# Design review: a minibinder against hydrophobin

The target is a hydrophobin from Agaricomycetes.

Target sequence: MMLKAQLAVLLPMISSAIAICPGFNFGVGNVIPLGNGVNRWNVYNSNCDVVDGLTTNQNPCTSGTFGCTPPPILFNRYTNSFTGLIYNCRPDPNSGRCGNDVISVCCRNDGN

Starting binder sequence: DSALILRQYKVYDRLLRIRQRALEEAAALRESGSDLERAERLEAKAEAVRGKVRRTQRYIQRLRAAEQ

Predicted complex (target, then binder):
Amino acid sequence: MMLKAQLAVLLPMISSAIAICPGFNFGVGNVIPLGNGVNRWNVYNSNCDVVDGLTTNQNPCTSGTFGCTPPPILFNRYTNSFTGLIYNCRPDPNSGRCGNDVISVCCRNDGN
Amino acid sequence: DSALILRQYKVYDRLLRIRQRALEEAAALRESGSDLERAERLEAKAEAVRGKVRRTQRYIQRLRAAEQ
């Protein structure tokens, strides 16, 4: 099999199995209470790397980072802090978890 | 201590920003075909910063565990 080296190259080119939110760009974790009214949310890529987040003592729905549904409150928009690109978010039955952090919504850019 | 954990999350988010900016610049250079050696250096910087992100994350995990 002369192509073993090429197959090995192709194997590294194949992404790892998707850990969360199949078919989406990002997953948003659950609230992490930090005390004194301060809360944190992590934003993960499909491999559970933290790529963004919000720490705030204010309403996260007014933060610019997340938009929210009417009550019961869920994040329905994520705006990436670095690119300004907007992603639509929704719960997903296959959202998964990153370690102990259960993914609450999955986010993707449906118009792109 | 809650104050220490909050400070460490601020460090964590600053490191994420540094890494992301390096990756975005490298991607732009590669897309344009310009200065691929600089793109490689920025990618190496992003990987080094990823090491710091992981260490900060582990420190935060230890601090949070100690509060339980």
């Amino acid at each position: 099999m002369m192509l073993k080296a090429q197959l090995a190259v192709l194997l590294p080119m194949i992404s790892s199995a998707i850990a969360i939110c199949p078919g989406f760009n990002f997953g948003v974790g659950n609230v992490i209470p930090l005390g004194n009214g301060v809360n944190r949310w992590n934003v993960y890529n499909s491999n559970c790397d933290v790529v963004d987040g919000l720490t705030t003592n204010q309403n996260p729905c007014t933060s610019g980072t997340f938009g929210c549904t009417p009550p019961p409150i869920l994040f329905n928009r994520y705006t990436n802090s670095f690119t300004g690109l907007i992603y639509n978010c929704r719960p997903d039955p296959n959202s998964g978890r990153c370690g102990n952090d259960v993914i609450s919504v999955c986010c993707r850019n449906d118009g792109n | 201590d809650s104050a220490l954990i909050l400070r460490q999350y601020k460090v964590y988010d600053r490191l994420l920003r540094i890494r992301q900016r390096a990756l975005e610049e490298a991607a732009a250079l590669r897309e344009s075909g310009s200065d691929l050696e600089r793109a490689e250096r920025l990618e190496a910087k992003a990987e080094a910063v990823r090491g710091k992100v992981r260490r900060t994350q582990r420190y935060i995990q230890r601090l949070r565990a100690a509060e339980q």

All structures and mutation effects described here come from computation, and none has been measured experimentally.

## Step 1: Leu16Phe

Leu16Phe, in the binder's first helix, sharply reduces predicted binding relative to the starting baseline. Leucine rests against target Val50 and Val51, whereas phenylalanine yields no reliable model of the complex. The ring may be too bulky for this spot.

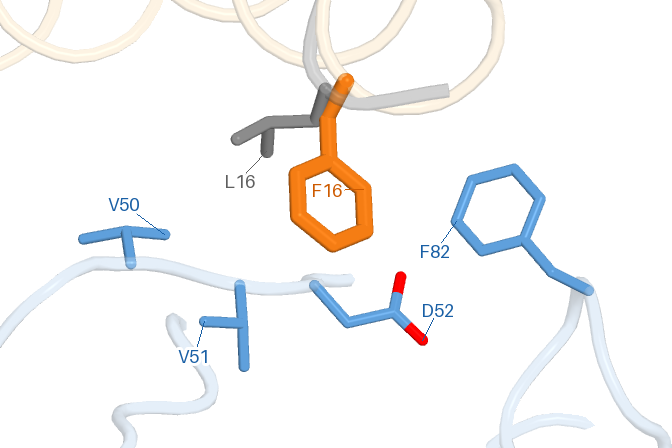
Leu16Phe near target Val50, Val51, Asp52 and Phe82, with the old side chain gray, the new one orange and target residues blue. The close-ups each come from a single predicted structure, whose polar contacts are dashed; a bond that most other predictions lack is treated as absent in the text.

## Step 2: Tyr12Phe

Tyr12Phe, also in helix 1, greatly improves predicted binding and becomes the baseline. The ring keeps its contact with target Val50 and adds target Arg40, while binder Arg64 now meets target Ile32. Removing the hydroxyl probably spares the cost of partly burying a polar group.

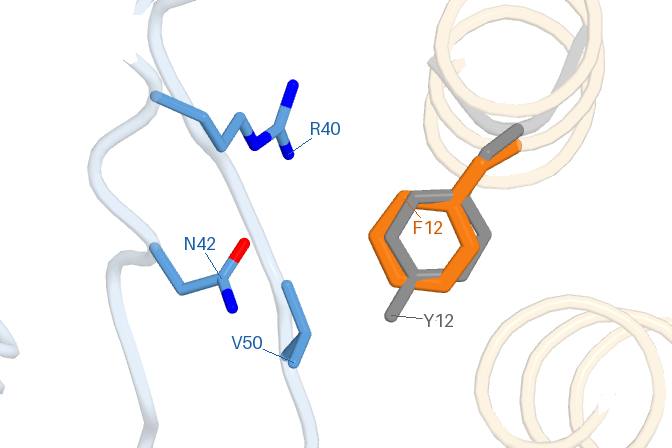
Tyr12Phe with target Arg40, Asn42 and Val50.

## Step 3: Arg54Pro

With Arg54Pro in helix 2, predicted binding is greatly reduced. The arginine only grazes target Asp49, and proline has no lasting contact. Binder Gln57 gains target Val50, but binder Leu16 loses it, and the salt bridge from binder Arg50 to target Asp49 breaks. Proline likely distorts the helix and displaces its neighbors.

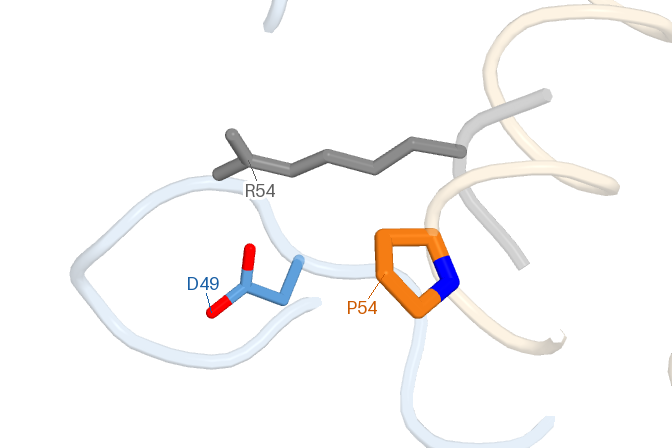
Arg54Pro beside target Asp49.

## Step 4: Asp13Thr

Predicted binding falls steeply with Asp13Thr in helix 1. Aspartate forms a salt bridge with target Arg40, and with threonine the binder cannot be placed reliably. The charge pair, which neutral threonine cannot supply, appears to be an anchor.

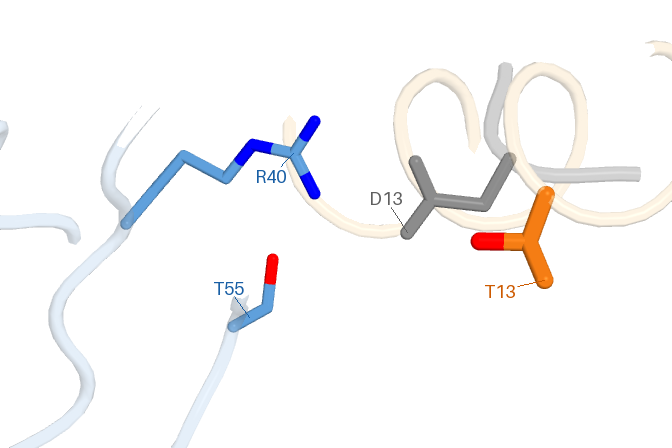
Asp13Thr with target Arg40 and Thr55.

## Step 5: Arg64Trp

Arg64Trp, near the end of helix 2, strongly reduces predicted binding. Both side chains lie against target Ile32, but binder Leu16 loses contact with target Asp52. Accommodating the rigid indole may shift how the binder sits.

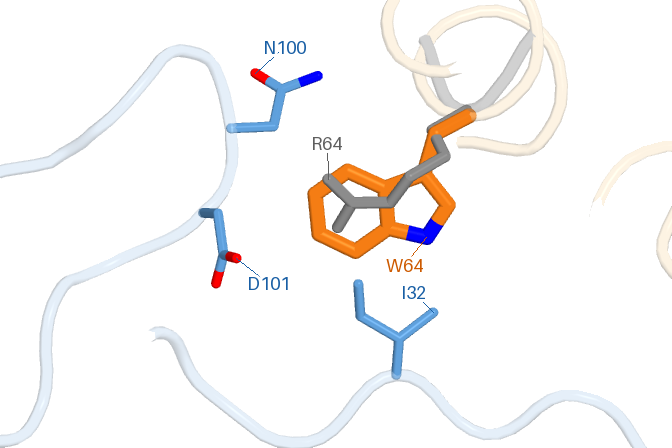
Arg64Trp with target Ile32, Asn100 and Asp101, the old binder overlaid on the new pose.

## Step 6: Glu24Asn

The helix 1 mutation Glu24Asn reduces predicted binding. A glancing contact with target Thr83 gives way to an equally light one with target Phe82, and binder Leu16 loses target Val50. Asparagine's lower helix propensity may matter more than either marginal contact.

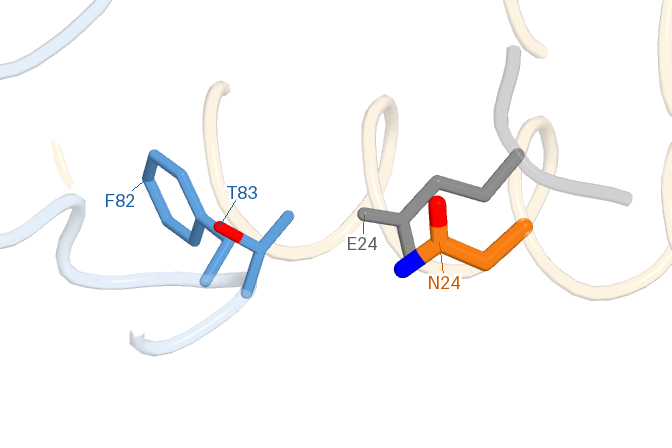
Glu24Asn near target Phe82 and Thr83.

## Step 7: Leu16Lys

Leu16Lys leaves predicted binding far below the baseline. Leucine here lies against target Val50, Val51 and Asp52, while the lysine variant has no dependable docked arrangement. Burying a charge beside the valines plausibly costs more than any attraction to the aspartate returns.

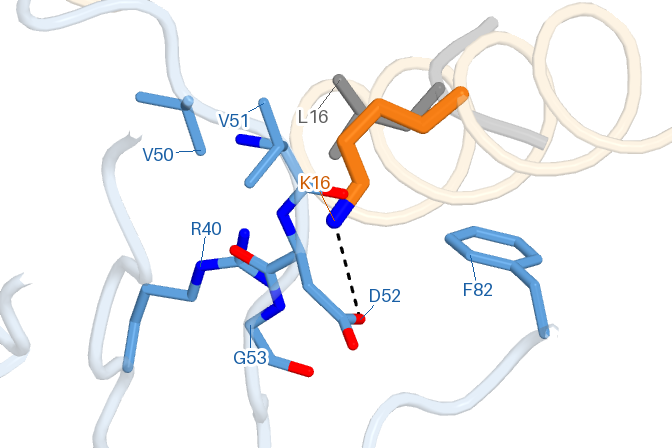
Leu16Lys among target Arg40, Val50, Val51, Asp52 and Phe82.

## Step 8: Leu16Trp

Predicted binding is greatly reduced by Leu16Trp. Tryptophan touches target Val51 and Phe82 and hydrogen-bonds to the Val51 backbone, but gives up target Val50 and Asp52. Binder Ser2 and Gln57 gain packing against target Leu34 and Val50, respectively, and binder Tyr9 hydrogen-bonds to target Asn42. Binder Arg50, however, loses its salt bridge to target Asp49. The large ring seems to force a rearrangement that the new contacts do not repay.

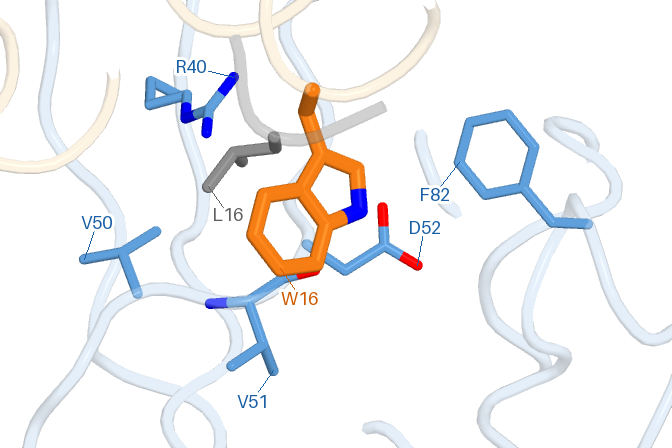
Leu16Trp among target Arg40, Val50, Val51, Asp52 and Phe82.

## Step 9: Arg17Trp

Arg17Trp in helix 1 leaves predicted binding essentially unchanged and is not kept. Tryptophan settles against target Phe82, which arginine only brushes. Fuller contact with that ring apparently brings no net benefit from this position.

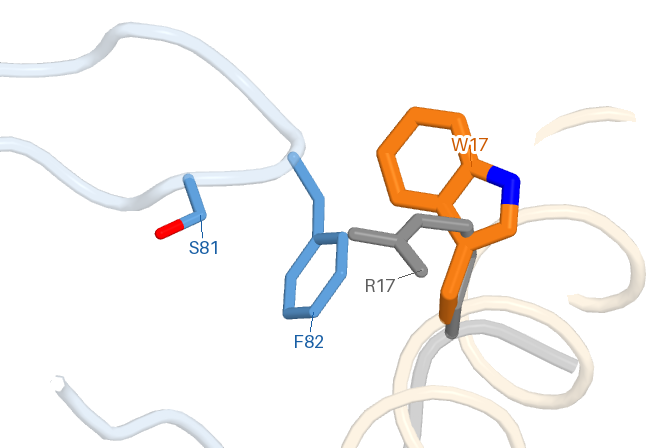
Arg17Trp beside target Ser81 and Phe82.

## Step 10: Arg54Ile

Predicted binding holds about level with Arg54Ile, so the baseline stays. The faint contact with target Asp49 disappears and nothing replaces it. This suggests that the damage in step 3 comes from proline's effect on the backbone, since the arginine is dispensable here.

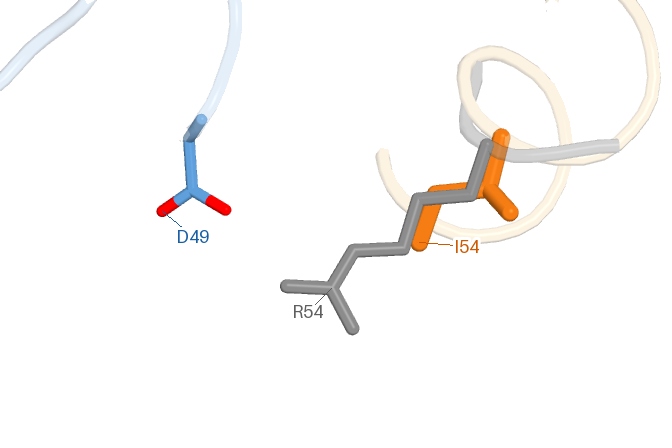
Arg54Ile beside target Asp49.

## Step 11: Ile5Trp

Ile5Trp, early in helix 1, causes a large reduction in predicted binding. Both isoleucine and tryptophan lean on target Leu34, so the contacts do not explain the loss.

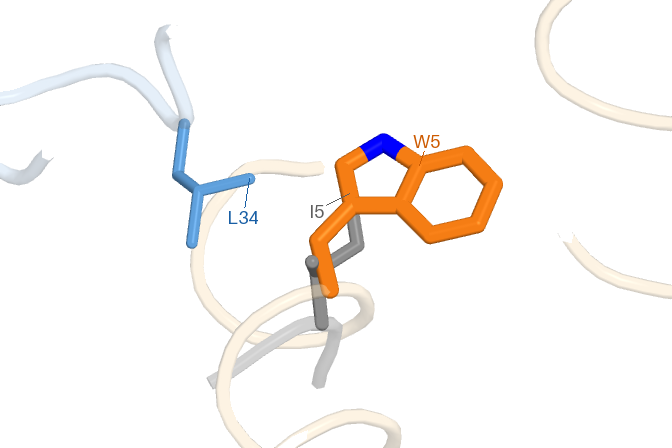
Ile5Trp next to target Leu34.

## Step 12: Gln57Val

With Gln57Val in helix 2, predicted binding drops sharply. Glutamine only skims target Asn42 and Val50, yet valine gives no trustworthy complex. Such light contacts hardly account for this, though valine's poor helix propensity could contribute.

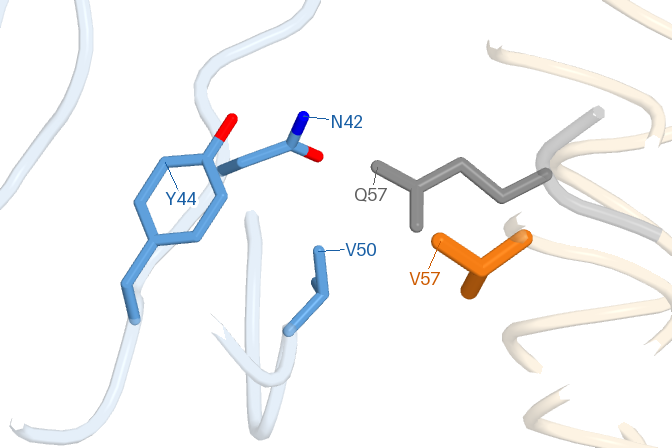
Gln57Val with target Asn42, Tyr44 and Val50.

## Step 13: Tyr9Glu

Tyr9Glu in helix 1 severely reduces predicted binding. Tyrosine lies against target Leu34 and Arg40, and with glutamate the binder's placement becomes uncertain. A negative charge near the arginine seems a poor substitute for the ring's broad surface.

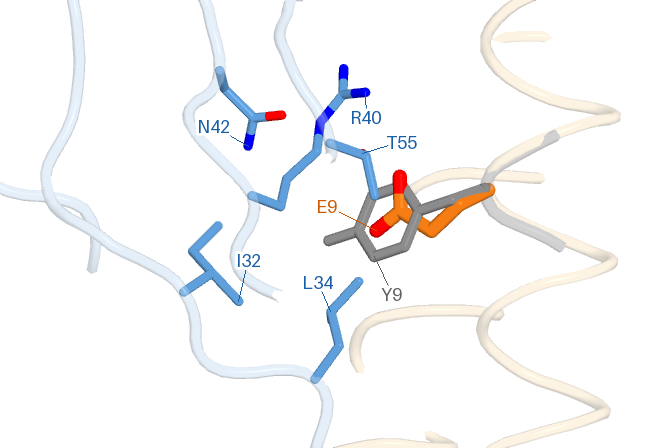
Tyr9Glu among target Ile32, Leu34, Arg40, Asn42 and Thr55.

## Step 14: Arg64Phe

Predicted binding is reduced with Arg64Phe. Phenylalanine keeps target Ile32 and adds target Leu34, while binder Leu16 gains target Phe82, so the contacts do not explain the decline. Together with step 5, it suggests that this position prefers arginine's flexibility or charge to a ring.

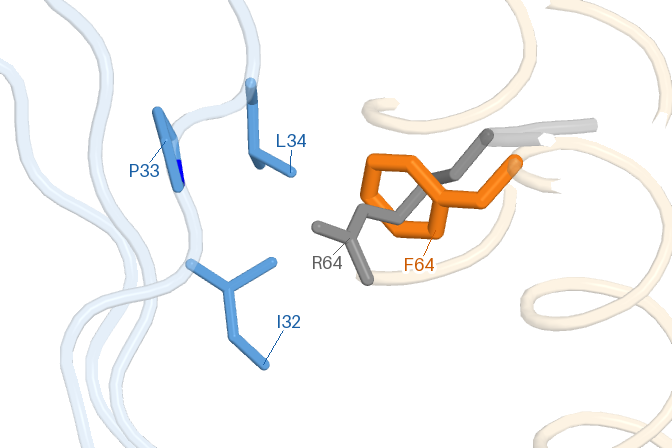
Arg64Phe beside target Ile32, Pro33 and Leu34.

## Step 15: Ser2Met

Ser2Met, at the start of helix 1, improves predicted binding and joins Tyr12Phe in the baseline. Serine's hydrogen bond to the backbone of target Leu34 is exchanged for contact with target Gly35, Asn36 and Val38. The long, flexible methionine can follow this turn, which may be worth more than a hydrogen bond competing with water.

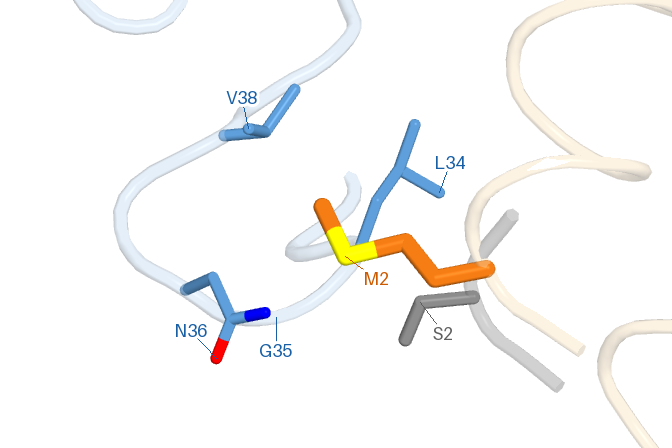
Ser2Met with target Leu34, Gly35, Asn36 and Val38.

## Step 16: Leu6Ile

Leu6Ile in helix 1 greatly reduces predicted binding. Leucine sits loosely by target Leu34, Val38 and Thr55, whereas isoleucine engages Leu34 and Val38 more closely. The contacts give no clear cause, although branching next to the backbone might disturb the helix or its fit.

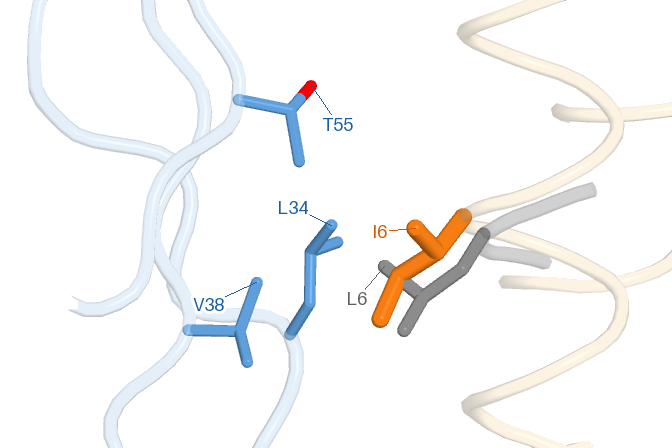
Leu6Ile near target Leu34, Val38 and Thr55.

## Step 17: Arg50Gly

Predicted binding declines with Arg50Gly in helix 2. Arginine lies against target Asp49 and forms a salt bridge with it, while glycine makes no persistent contact. Both the missing charge pair and a more flexible helix could be responsible.

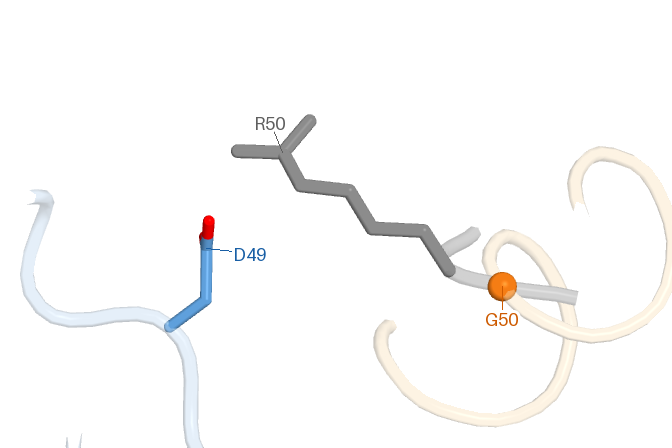
Arg50Gly beside target Asp49.

## Step 18: Tyr9Trp

Tyr9Trp leaves predicted binding much reduced. Tryptophan retains the contacts with target Leu34 and Arg40, but binder Ile5 comes away from Leu34. Read alongside step 13, this suggests that the site needs tyrosine's particular size and shape.

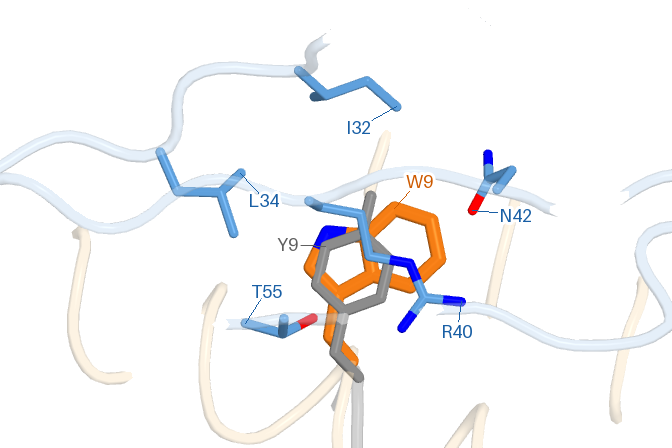
Tyr9Trp among target Ile32, Leu34, Arg40, Asn42 and Thr55.

## Step 19: Leu16Ile

Predicted binding is improved by Leu16Ile, which is kept. Isoleucine holds target Val50 and Val51 and trades target Asp52 for Phe82. Binder Phe12 regains contact with target Arg40 and binder Gln20 reaches target Val51, while binder Ile5 loses target Leu34. Isoleucine probably matches this nonpolar patch better, without the bulk or charge of the other replacements.

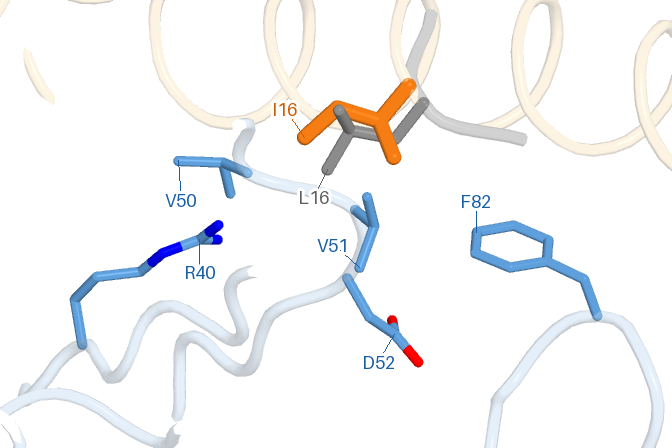
Leu16Ile among target Arg40, Val50, Val51, Asp52 and Phe82.

## The final design

The best variant carries Ser2Met, Tyr12Phe and Leu16Ile. Its predicted binding is greatly improved over the start, and its interface is modelled with confidence.

Final binder sequence: DMALILRQYKVFDRLIRIRQRALEEAAALRESGSDLERAERLEAKAEAVRGKVRRTQRYIQRLRAAEQ

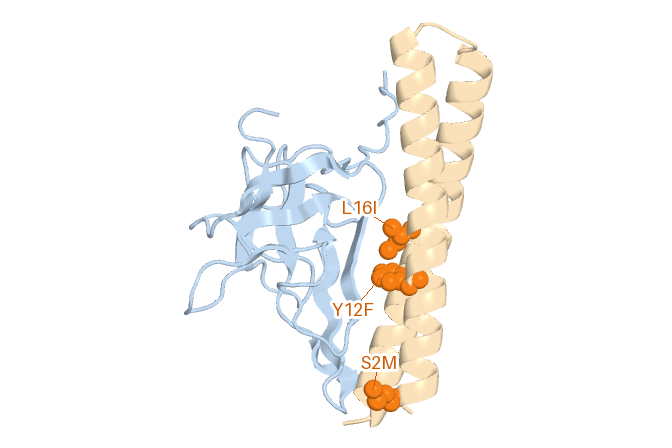
The final complex, with the target pale blue, the binder pale orange and side chains that differ from the start as orange spheres.

## What this target wants

The predictions favor an interface carried mainly by helix 1, with closely fitted side chains: methionine at binder position 2 against target Gly35, Asn36 and Val38, tyrosine at 9 against target Leu34 and Arg40, phenylalanine at 12 against target Arg40 and Val50, and isoleucine at 16 against target Val50, Val51 and Phe82. Binder Arg17 and Gln20 also meet target Phe82.

They also favor keeping the salt bridges from binder Asp13 to target Arg40 and from binder Arg50 to target Asp49, along with binder Arg64 against target Ile32. Binder Arg54 pairs with target Asp49 in the final model, although isoleucine is tolerated there on an earlier baseline.

The predictions disfavor aromatic rings at binder positions 16 and 64, tryptophan at 5 and 9, lysine at 16, glutamate at 9, and helix-weakening residues such as proline at 54 or glycine at 50. Light contact does not make a position free to change, so binder Leu6, Glu24 and Gln57 are best retained on this evidence.